# Shaping a minibinder against the phosphatase NudJ

The target, NudJ from Gammaproteobacteria: MIATIAQDSPRWRPNATVAAVIADGDRFLLVEESDPSTGATVFNQPAGHLEPGEGLIAAVEREVLEETRWHCHVSNYLGVALYTGGNGVTYLRHTFVATALTHDPTKALDPSIIAVHWFSLDEIRHRSQQLRSPLVYKAIEQFIKGQWAPLSLVVDL

The 70-residue starting binder: RRALTVSEKVERFMRLLREYLREKGLISSDSPNSASIRFFRANPELRALFLRFLKGGDEEALREFFRRNR

In silico complex, binder last:
């Protein structure tokens, strides 16, 4: 079956996003942000939309810098998740494993970001009702279990 | 003789990289952190050495790379 659109109307498509699990010992880098669909304050991995012409790894590096002011190094692919948010939008979220390298205080912080946190697993569990989606905790579980792949799995032509 | 944490290994790696770049005249003490990141990202061998360093803390291999590339 041909996967490309050959029809009279635009075919439905999900929003492609990237995210990063960034750990330092037993702590994880999370952002505190406003959920535009509910107005509530939520916690998430640094994450955002893939932009036109952008490679997946570059997108992760950009989003982490914009949302946390950290330069990072992406080392592994954690996986892909499909979910439909409260706004009815379906996201195809590619999550990566990365290491925070150095802070860059001269970069403008994304105005939607309230704060940046290094939370322990227990702190994350305690905040389970404030996680942006079930995928936030799932990604951390996958990381702790070592369920990630080499970056060679990710082909960026 | 305790094992370094990830952040301690990263800090040591970045310090050695900045020292190397300063010795080569490629940055100064006033250069922003992004200058070292640009060099790191442009050098595949250095990126591979970074990952090895994180796994085993092999500082000698890293110093040998910098010595060889002076």
């Amino acid at each position: 079956m041909i996967a490309t659109i050959a029809q009279d109307s635009p075919r439905w498509r999900p929003n492609a996003t990237v995210a990063a699990v960034i750990a330092d010992g037993d702590r994880f880098l999370l952002v505190e942000e406003s959920d535009p669909s509910t107005g509530a304050t939520v916690f998430n991995q640094p994450a955002g939309h893939l932009e036109p012409g952008e490679g997946l790894i570059a997108a992760v590096e950009r989003e982490v810098l914009e949302e946390t002011r950290w330069h990072c190094h992406v080392s592994n692919y954690l996986g892909v998740a499909l979910y439909t948010g409260g706004n009815g939008v379906t996201y195809l979220r590619h999550t990566f494993v990365a290491t925070a390298l150095t802070h860059d205080p001269t970069k403008a912080l994304d105005p939607s970001i309230i704060a940046v946190h290094w939370f322990s697993l227990d702190e994350i569990r305690h905040r389970s009702q404030q996680l942006r989606s079930p995928l936030v905790y799932k990604a951390i579980e996958q990381f702790i279990k070592g369920q990630w792949a080499p970056l060679s799995l990710v082909v960026d032509l | 003789r305790r094992a370094l944490t990830v952040s301690e290994k990263v800090e040591r790696f970045m310090r050695l990289l900045r020292e190397y770049l300063r010795e080569k005249g490629l940055i100064s003490s006033d250069s922003p952190n992004s200058a070292s990141i640009r060099f790191f990202r442009a050098n595949p061998e250095l990126r591979a050495l970074f990952l090895r360093f994180l796994k085993g803390g092999d500082e000698e291999a890293l110093r040998e790379f910098f010595r060889r590339n002076r």

The site consists mainly of target strand residues, including Asp24, His71, Cys72, His73, Thr99, Leu101 and Thr102, with Glu61 on a helix. From the binder's first helix, Ser7 hydrogen-bonds to Asp24 and Val10 rests on Leu101. The second helix supplies Asn33, Ile37, Phe40 and Arg41, and the third brings Arg47 and Phe50 against His73.

All structures and outcomes here are computed, not measured. Each variant is made from, and compared with, the best design so far. Mutations are always in the binder.

## 1. Positions 44 and 51

Glutamine in place of Pro44, with aspartate in place of Leu51, is favored by the calculation. In the third helix, Leu51 only grazes the target's His73 and Ser75, whereas Asp51 hydrogen-bonds to His73. The binder's Leu54 also settles on Thr99. Position 44 makes no lasting contact either way, so the new bond is the likelier cause, though neither mutation is tested alone. Both are carried forward.

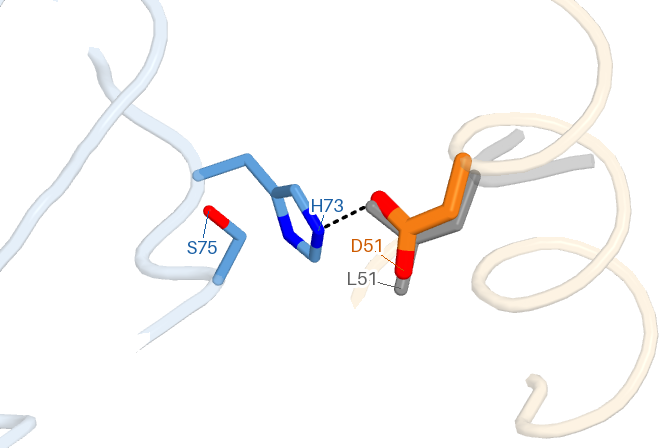
Aspartate (orange) in place of Leu51 (gray), with the target's His73 and Ser75 (blue). Dashes in these pictures mark polar contacts in a single prediction; the discussion ignores those that don't recur across predictions.

## 2. Position 41

With serine in place of Arg41, predicted binding is reduced. The long, positive arginine forms a salt bridge with the target's Glu61 and a hydrogen bond to the Cys72 backbone. Serine keeps neither, probably for lack of reach and charge. The binder's Arg47 takes up Glu61, apparently without making good the loss.

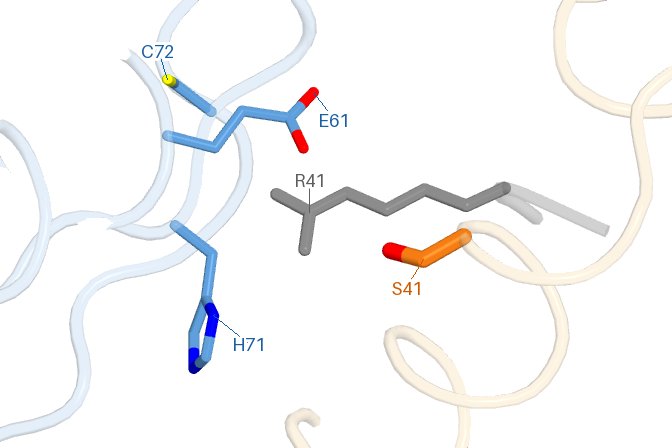
Serine in place of Arg41, with the target's Glu61, His71 and Cys72.

## 3. Positions 5, 34 and 54

Serine in place of Thr5, threonine in place of Ser34 and glutamate in place of Leu54 together score far below the best design so far. No reliable complex is predicted. Thr5 and Ser34 merely brush the target, but Leu54 lies on its Thr99, where a charge may be costly to bury.

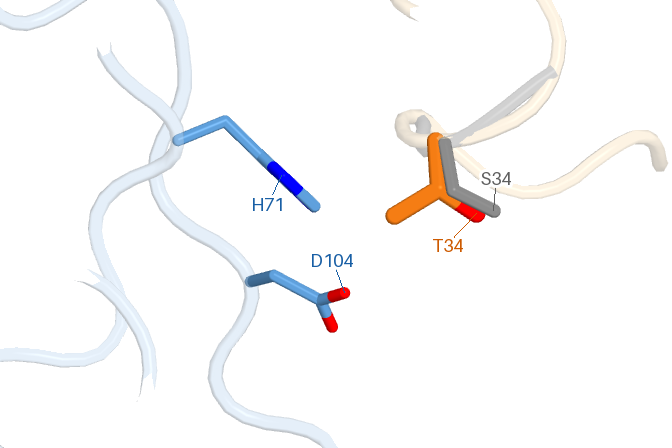
Threonine in place of Ser34, laid onto the earlier pose, with the target's His71 and Asp104.

## 4. Positions 37, 41 and 47

Alanine in place of Ile37, glutamate in place of Arg41 and lysine in place of Arg47 are predicted to diminish binding. The small alanine still meets the target's His71 but loses Leu101. Glu41 hydrogen-bonds to His71, giving up the links to Glu61 and Cys72, while Lys47 pairs with Glu61. Again, a salt bridge from position 47 seems insufficient compensation.

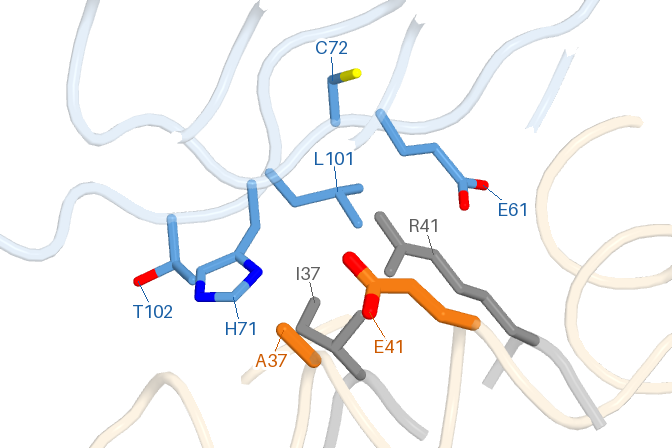
Glutamate in place of Arg41 and alanine in place of Ile37, with the target's Glu61, His71, Cys72, Leu101 and Thr102.

## 5. Position 50

Leucine in place of Phe50 is superior by the score. The phenylalanine lies against the target's His73 and Leu101, and leucine keeps only His73. The binder's Asn33 also loses contacts with Thr102 and His103. The contacts do not explain the gain, although a smaller nonpolar group may fit more comfortably. Leu50 is carried forward.

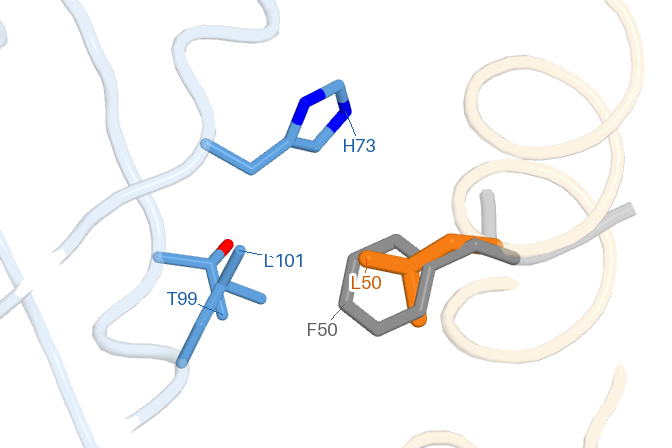
Leucine in place of Phe50, with the target's His73, Thr99 and Leu101.

## 6. Positions 10 and 34

Proline in place of Val10, with alanine in place of Ser34, is strongly disfavored by the calculation. The binder has no dependable placement. Val10 rests on the target's Leu101, and Ser34 sits at the fringe of His71, Thr102 and Asp104. Proline can reshape a helix and alanine removes a hydroxyl, but their effects cannot be separated here.

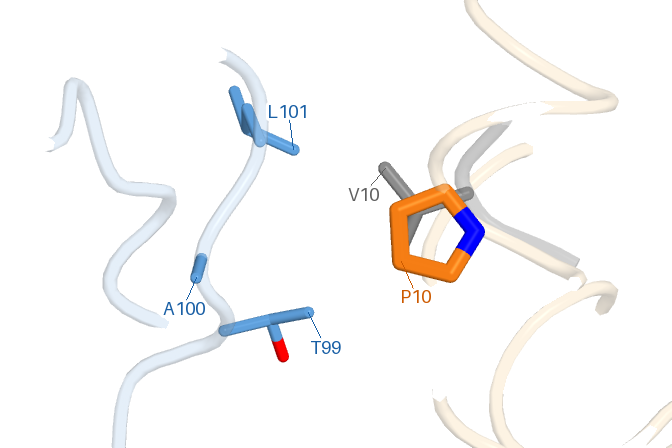
Proline in place of Val10, laid onto the earlier pose, with the target's Thr99, Ala100 and Leu101.

## 7. Positions 10, 34 and 51

Predicted binding is sharply reduced by isoleucine in place of Val10, alanine in place of Ser34 and lysine in place of Asp51. The arrangement of the complex becomes uncertain. Isoleucine adds bulk beside the target's Leu101, and lysine replaces a short hydrogen-bond acceptor at His73 with a long donor. Ala34, shared with the previous variant, is also a suspect.

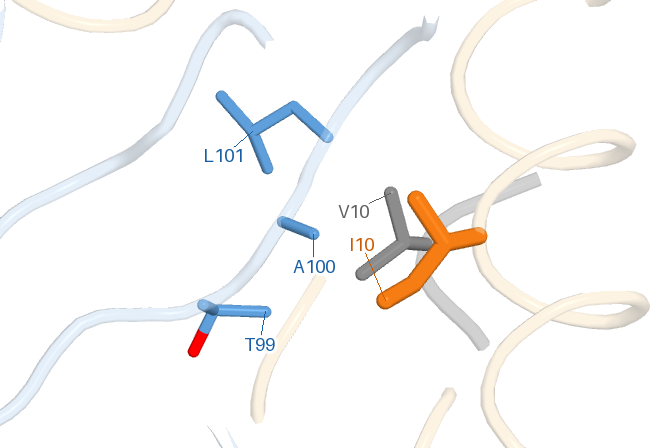
Isoleucine in place of Val10, with the target's Thr99, Ala100 and Leu101.

## 8. Positions 5, 7 and 14

Tyrosine in place of both Thr5 and Ser7, with tryptophan in place of Met14, is far inferior by the score. No trustworthy pose emerges. Ser7 hydrogen-bonds to the target's Asp24, which Thr5 skims, and Met14 just reaches Leu101 and Thr102. Large aromatic rings may crowd this edge of the interface.

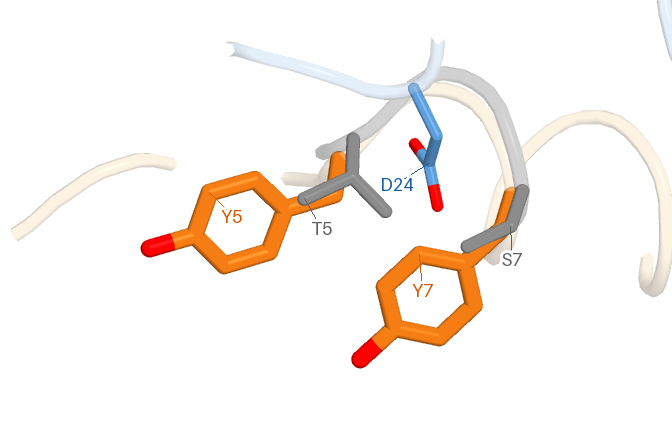
Tyrosines in place of Ser7 and Thr5, laid onto the earlier pose, with the target's Asp24.

## 9. Positions 5, 37 and 40

Arginine in place of Thr5, lysine in place of Ile37 and isoleucine in place of Phe40 are predicted to diminish binding greatly. The model finds no convincing placement. Thr5 is peripheral, but Ile37 and Phe40 flank the target's Leu101 and reach His71 and His73, respectively. Adding a charge and removing a ring plausibly spoils this nonpolar patch.

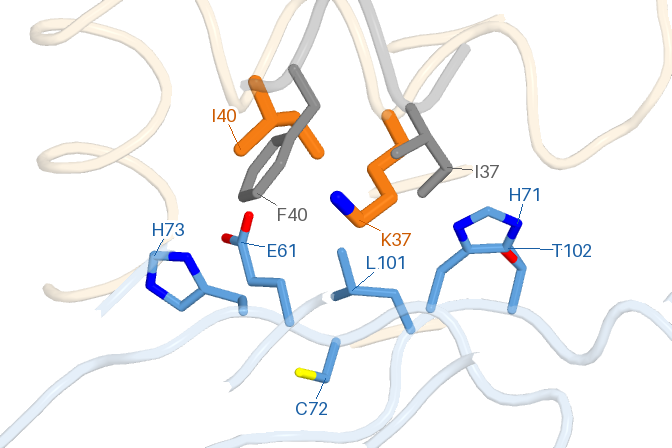
Lysine in place of Ile37 and isoleucine in place of Phe40, with the target's Glu61, His71, Cys72, His73, Leu101 and Thr102.

## 10. Position 15

Alanine in place of Arg15 leaves predicted binding essentially unchanged. Neither side chain holds a contact with the target, which probably explains the indifference, although the binder's Asp51 lies less snugly against His73. Arg15 is retained.

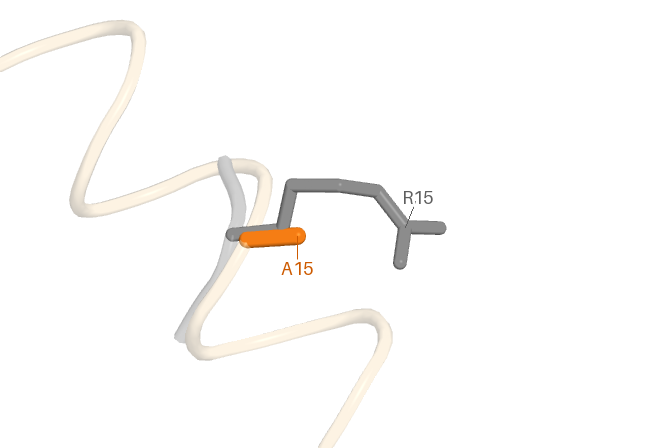
Alanine in place of Arg15, with no target residue near enough to draw.

## 11. Positions 14, 40 and 41

Glutamine in place of Met14, glutamate in place of Phe40 and tyrosine in place of Arg41 score far below the best design so far. New hydrogen bonds do form, from Gln14 to the target's Thr102 and Leu101 backbone, and from Tyr41 to His73. However, Glu40 abandons His73 and Leu101, position 41 releases Glu61 and Cys72, and the first helix loses backbone bonds to Asp24. The gains seem too small to offset these losses.

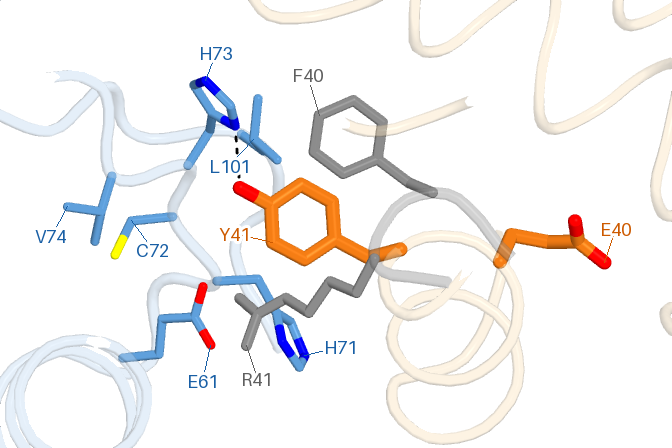
Tyrosine in place of Arg41 and glutamate in place of Phe40, with the target's Glu61, His71, Cys72, His73, Val74 and Leu101.

## 12. Positions 10 and 41

The calculation strongly disfavors glutamine in place of Val10 combined with glutamate in place of Arg41. It yields no well-defined complex. A polar amide would face the target's nonpolar Leu101, and a negative charge replaces the partner of Glu61. Either mismatch could contribute.

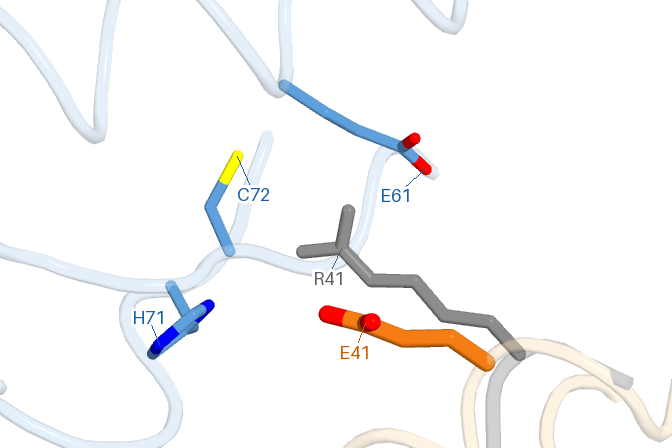
Glutamate in place of Arg41, laid onto the earlier pose, with the target's Glu61, His71 and Cys72.

## 13. Positions 6 and 50

With asparagine in place of both Val6 and Leu50, predicted binding is greatly reduced. The binder's position becomes unreliable. Val6 leans on the target's Asp24 and bonds to it through the backbone, while Leu50 covers His73. Asparagine may offer too little nonpolar surface, and it is also a poor helix former.

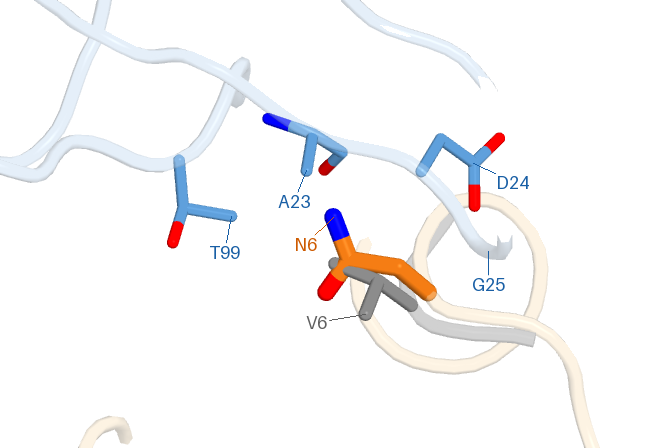
Asparagine in place of Val6, laid onto the earlier pose, with the target's Ala23, Asp24, Gly25 and Thr99.

## 14. Position 37

Histidine in place of Ile37 is far inferior by the score. It keeps the target's His71 and gains a hydrogen bond to Thr102, but leaves Leu101. The binder's Arg41 also loses its bond to the Cys72 backbone. This single mutation suggests that a branched hydrocarbon suits the spot better than a polar ring, even one that finds a partner.

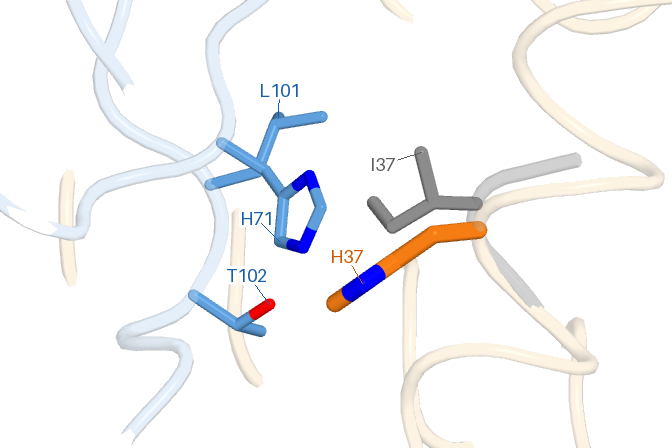
Histidine in place of Ile37, with the target's His71, Leu101 and Thr102.

## 15. Positions 6, 10 and 33

Proline in place of both Val6 and Val10, with aspartate in place of Asn33, is predicted to boost binding. Pro6 lets go of the target's Asp24, and Ser7 loses its backbone bond there. In exchange, Pro10 covers Thr99 as well as Leu101, and Met14 settles against Leu101 and Thr102. Asp33 hydrogen-bonds to Thr102, which Asn33 had come to touch only lightly, and Ile37 shifts from Leu101 to Thr102.

No single mutation can take the credit. Pro10 also appears in variant 6, so that result may reflect Ala34 or the absence of these partners. All three mutations are carried forward.

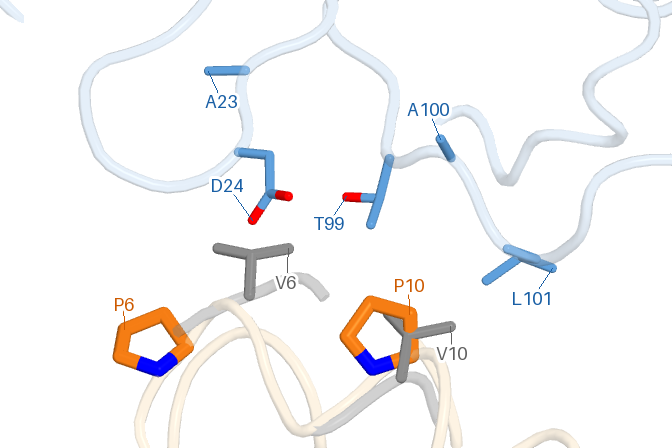
Prolines in place of Val10 and Val6, with the target's Ala23, Asp24, Thr99, Ala100 and Leu101.

## 16. Positions 7, 34 and 41

Alanine in place of Ser7, tyrosine in place of Ser34 and asparagine in place of Arg41 are heavily disfavored by the calculation. No credible pose remains. Ser7 now only skims the target's Asp24, so likelier causes are the lost salt bridge to Glu61 or the change at position 34, near His71 and Asp104.

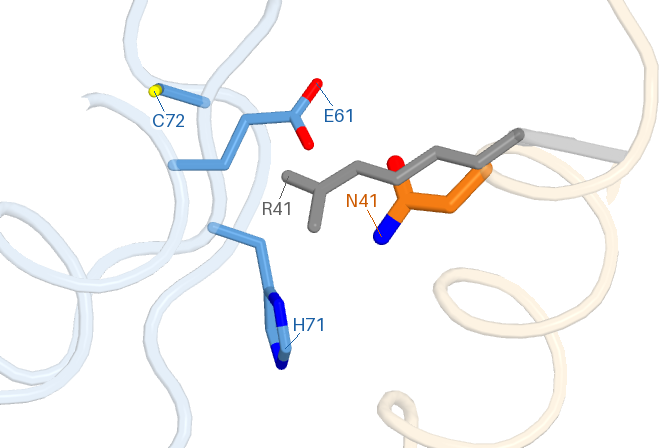
Asparagine in place of Arg41, laid onto the earlier pose, with the target's Glu61, His71 and Cys72.

## 17. Positions 34 and 40

Methionine in place of Ser34, with glutamate in place of Phe40, scores far below the best design so far. The complex is poorly defined. Glutamate would trade the ring covering the target's His73 and Leu101 for a charge, as in variant 11. Methionine may add to the harm, though Ser34's faint contacts offer little explanation.

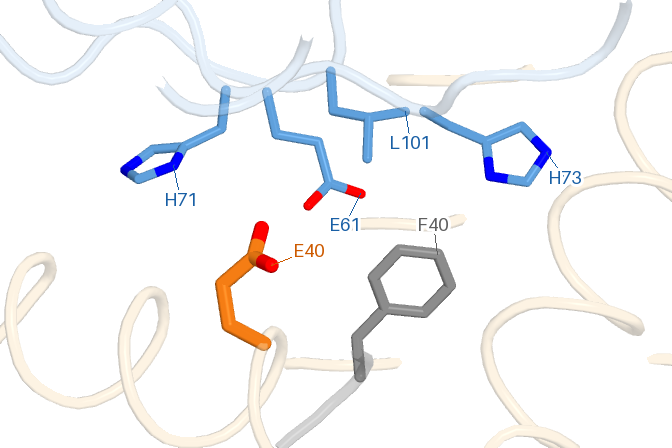
Glutamate in place of Phe40, laid onto the earlier pose, with the target's Glu61, His71, His73 and Leu101.

## 18. Positions 33 and 51

Predicted binding is much reduced by threonine in place of Asp33 and leucine in place of Asp51. The binder has no assured placement. The aspartates hydrogen-bond to the target's Thr102 and His73, respectively. Threonine may reach less well, and leucine's side chain cannot form such a bond.

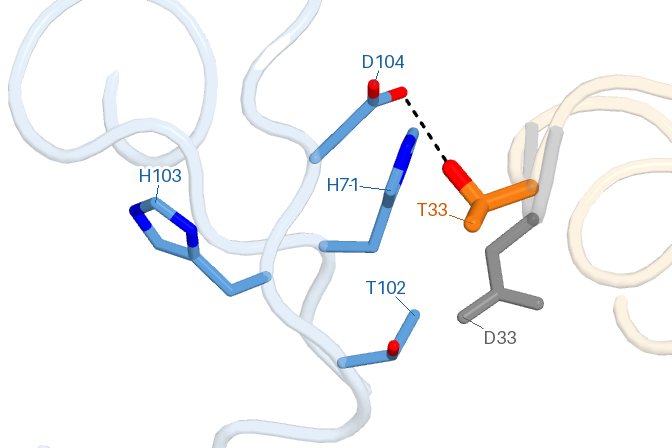
Threonine in place of Asp33, laid onto the earlier pose, with the target's His71, Thr102, His103 and Asp104.

## The resulting design

Variant 15 is the best overall: RRALTPSEKPERFMRLLREYLREKGLISSDSPDSASIRFFRANQELRALLDRFLKGGDEEALREFFRRNR

It carries Pro6, Pro10, Asp33, Gln44, Leu50 and Asp51. It scores far above the starting binder, and its interface is predicted with confidence.

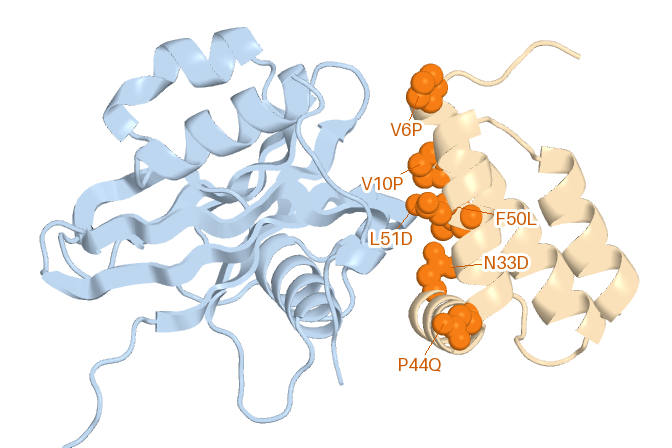
The final complex, with the target pale blue, the binder pale orange and the side chains that differ from the start as orange spheres.

## What this target wants

The predictions favor nonpolar cover over the target's His71, His73, Thr99, Leu101 and Thr102. The binder supplies it with compact Pro10, flexible Met14, branched Ile37, aromatic Phe40, and leucines at 50 and 54. At position 50, leucine is preferred to phenylalanine.

Around this patch, they favor arginine at binder position 41, reaching the target's Glu61 and Cys72 backbone. Aspartates at 33 and 51 bond to Thr102 and His73, although neither is tested alone, and Lys55 bonds to Asn76. Bonds to the target's Asp24 appear dispensable when contacts improve elsewhere.

The predictions argue against replacing Arg41 or putting polar or charged groups into the nonpolar patch, even to gain a hydrogen bond. Large rings at binder positions 5, 7 and 14 are disfavored as a set. Ser34 is safest left alone, since every variant altering it scores far lower, though always alongside other mutations.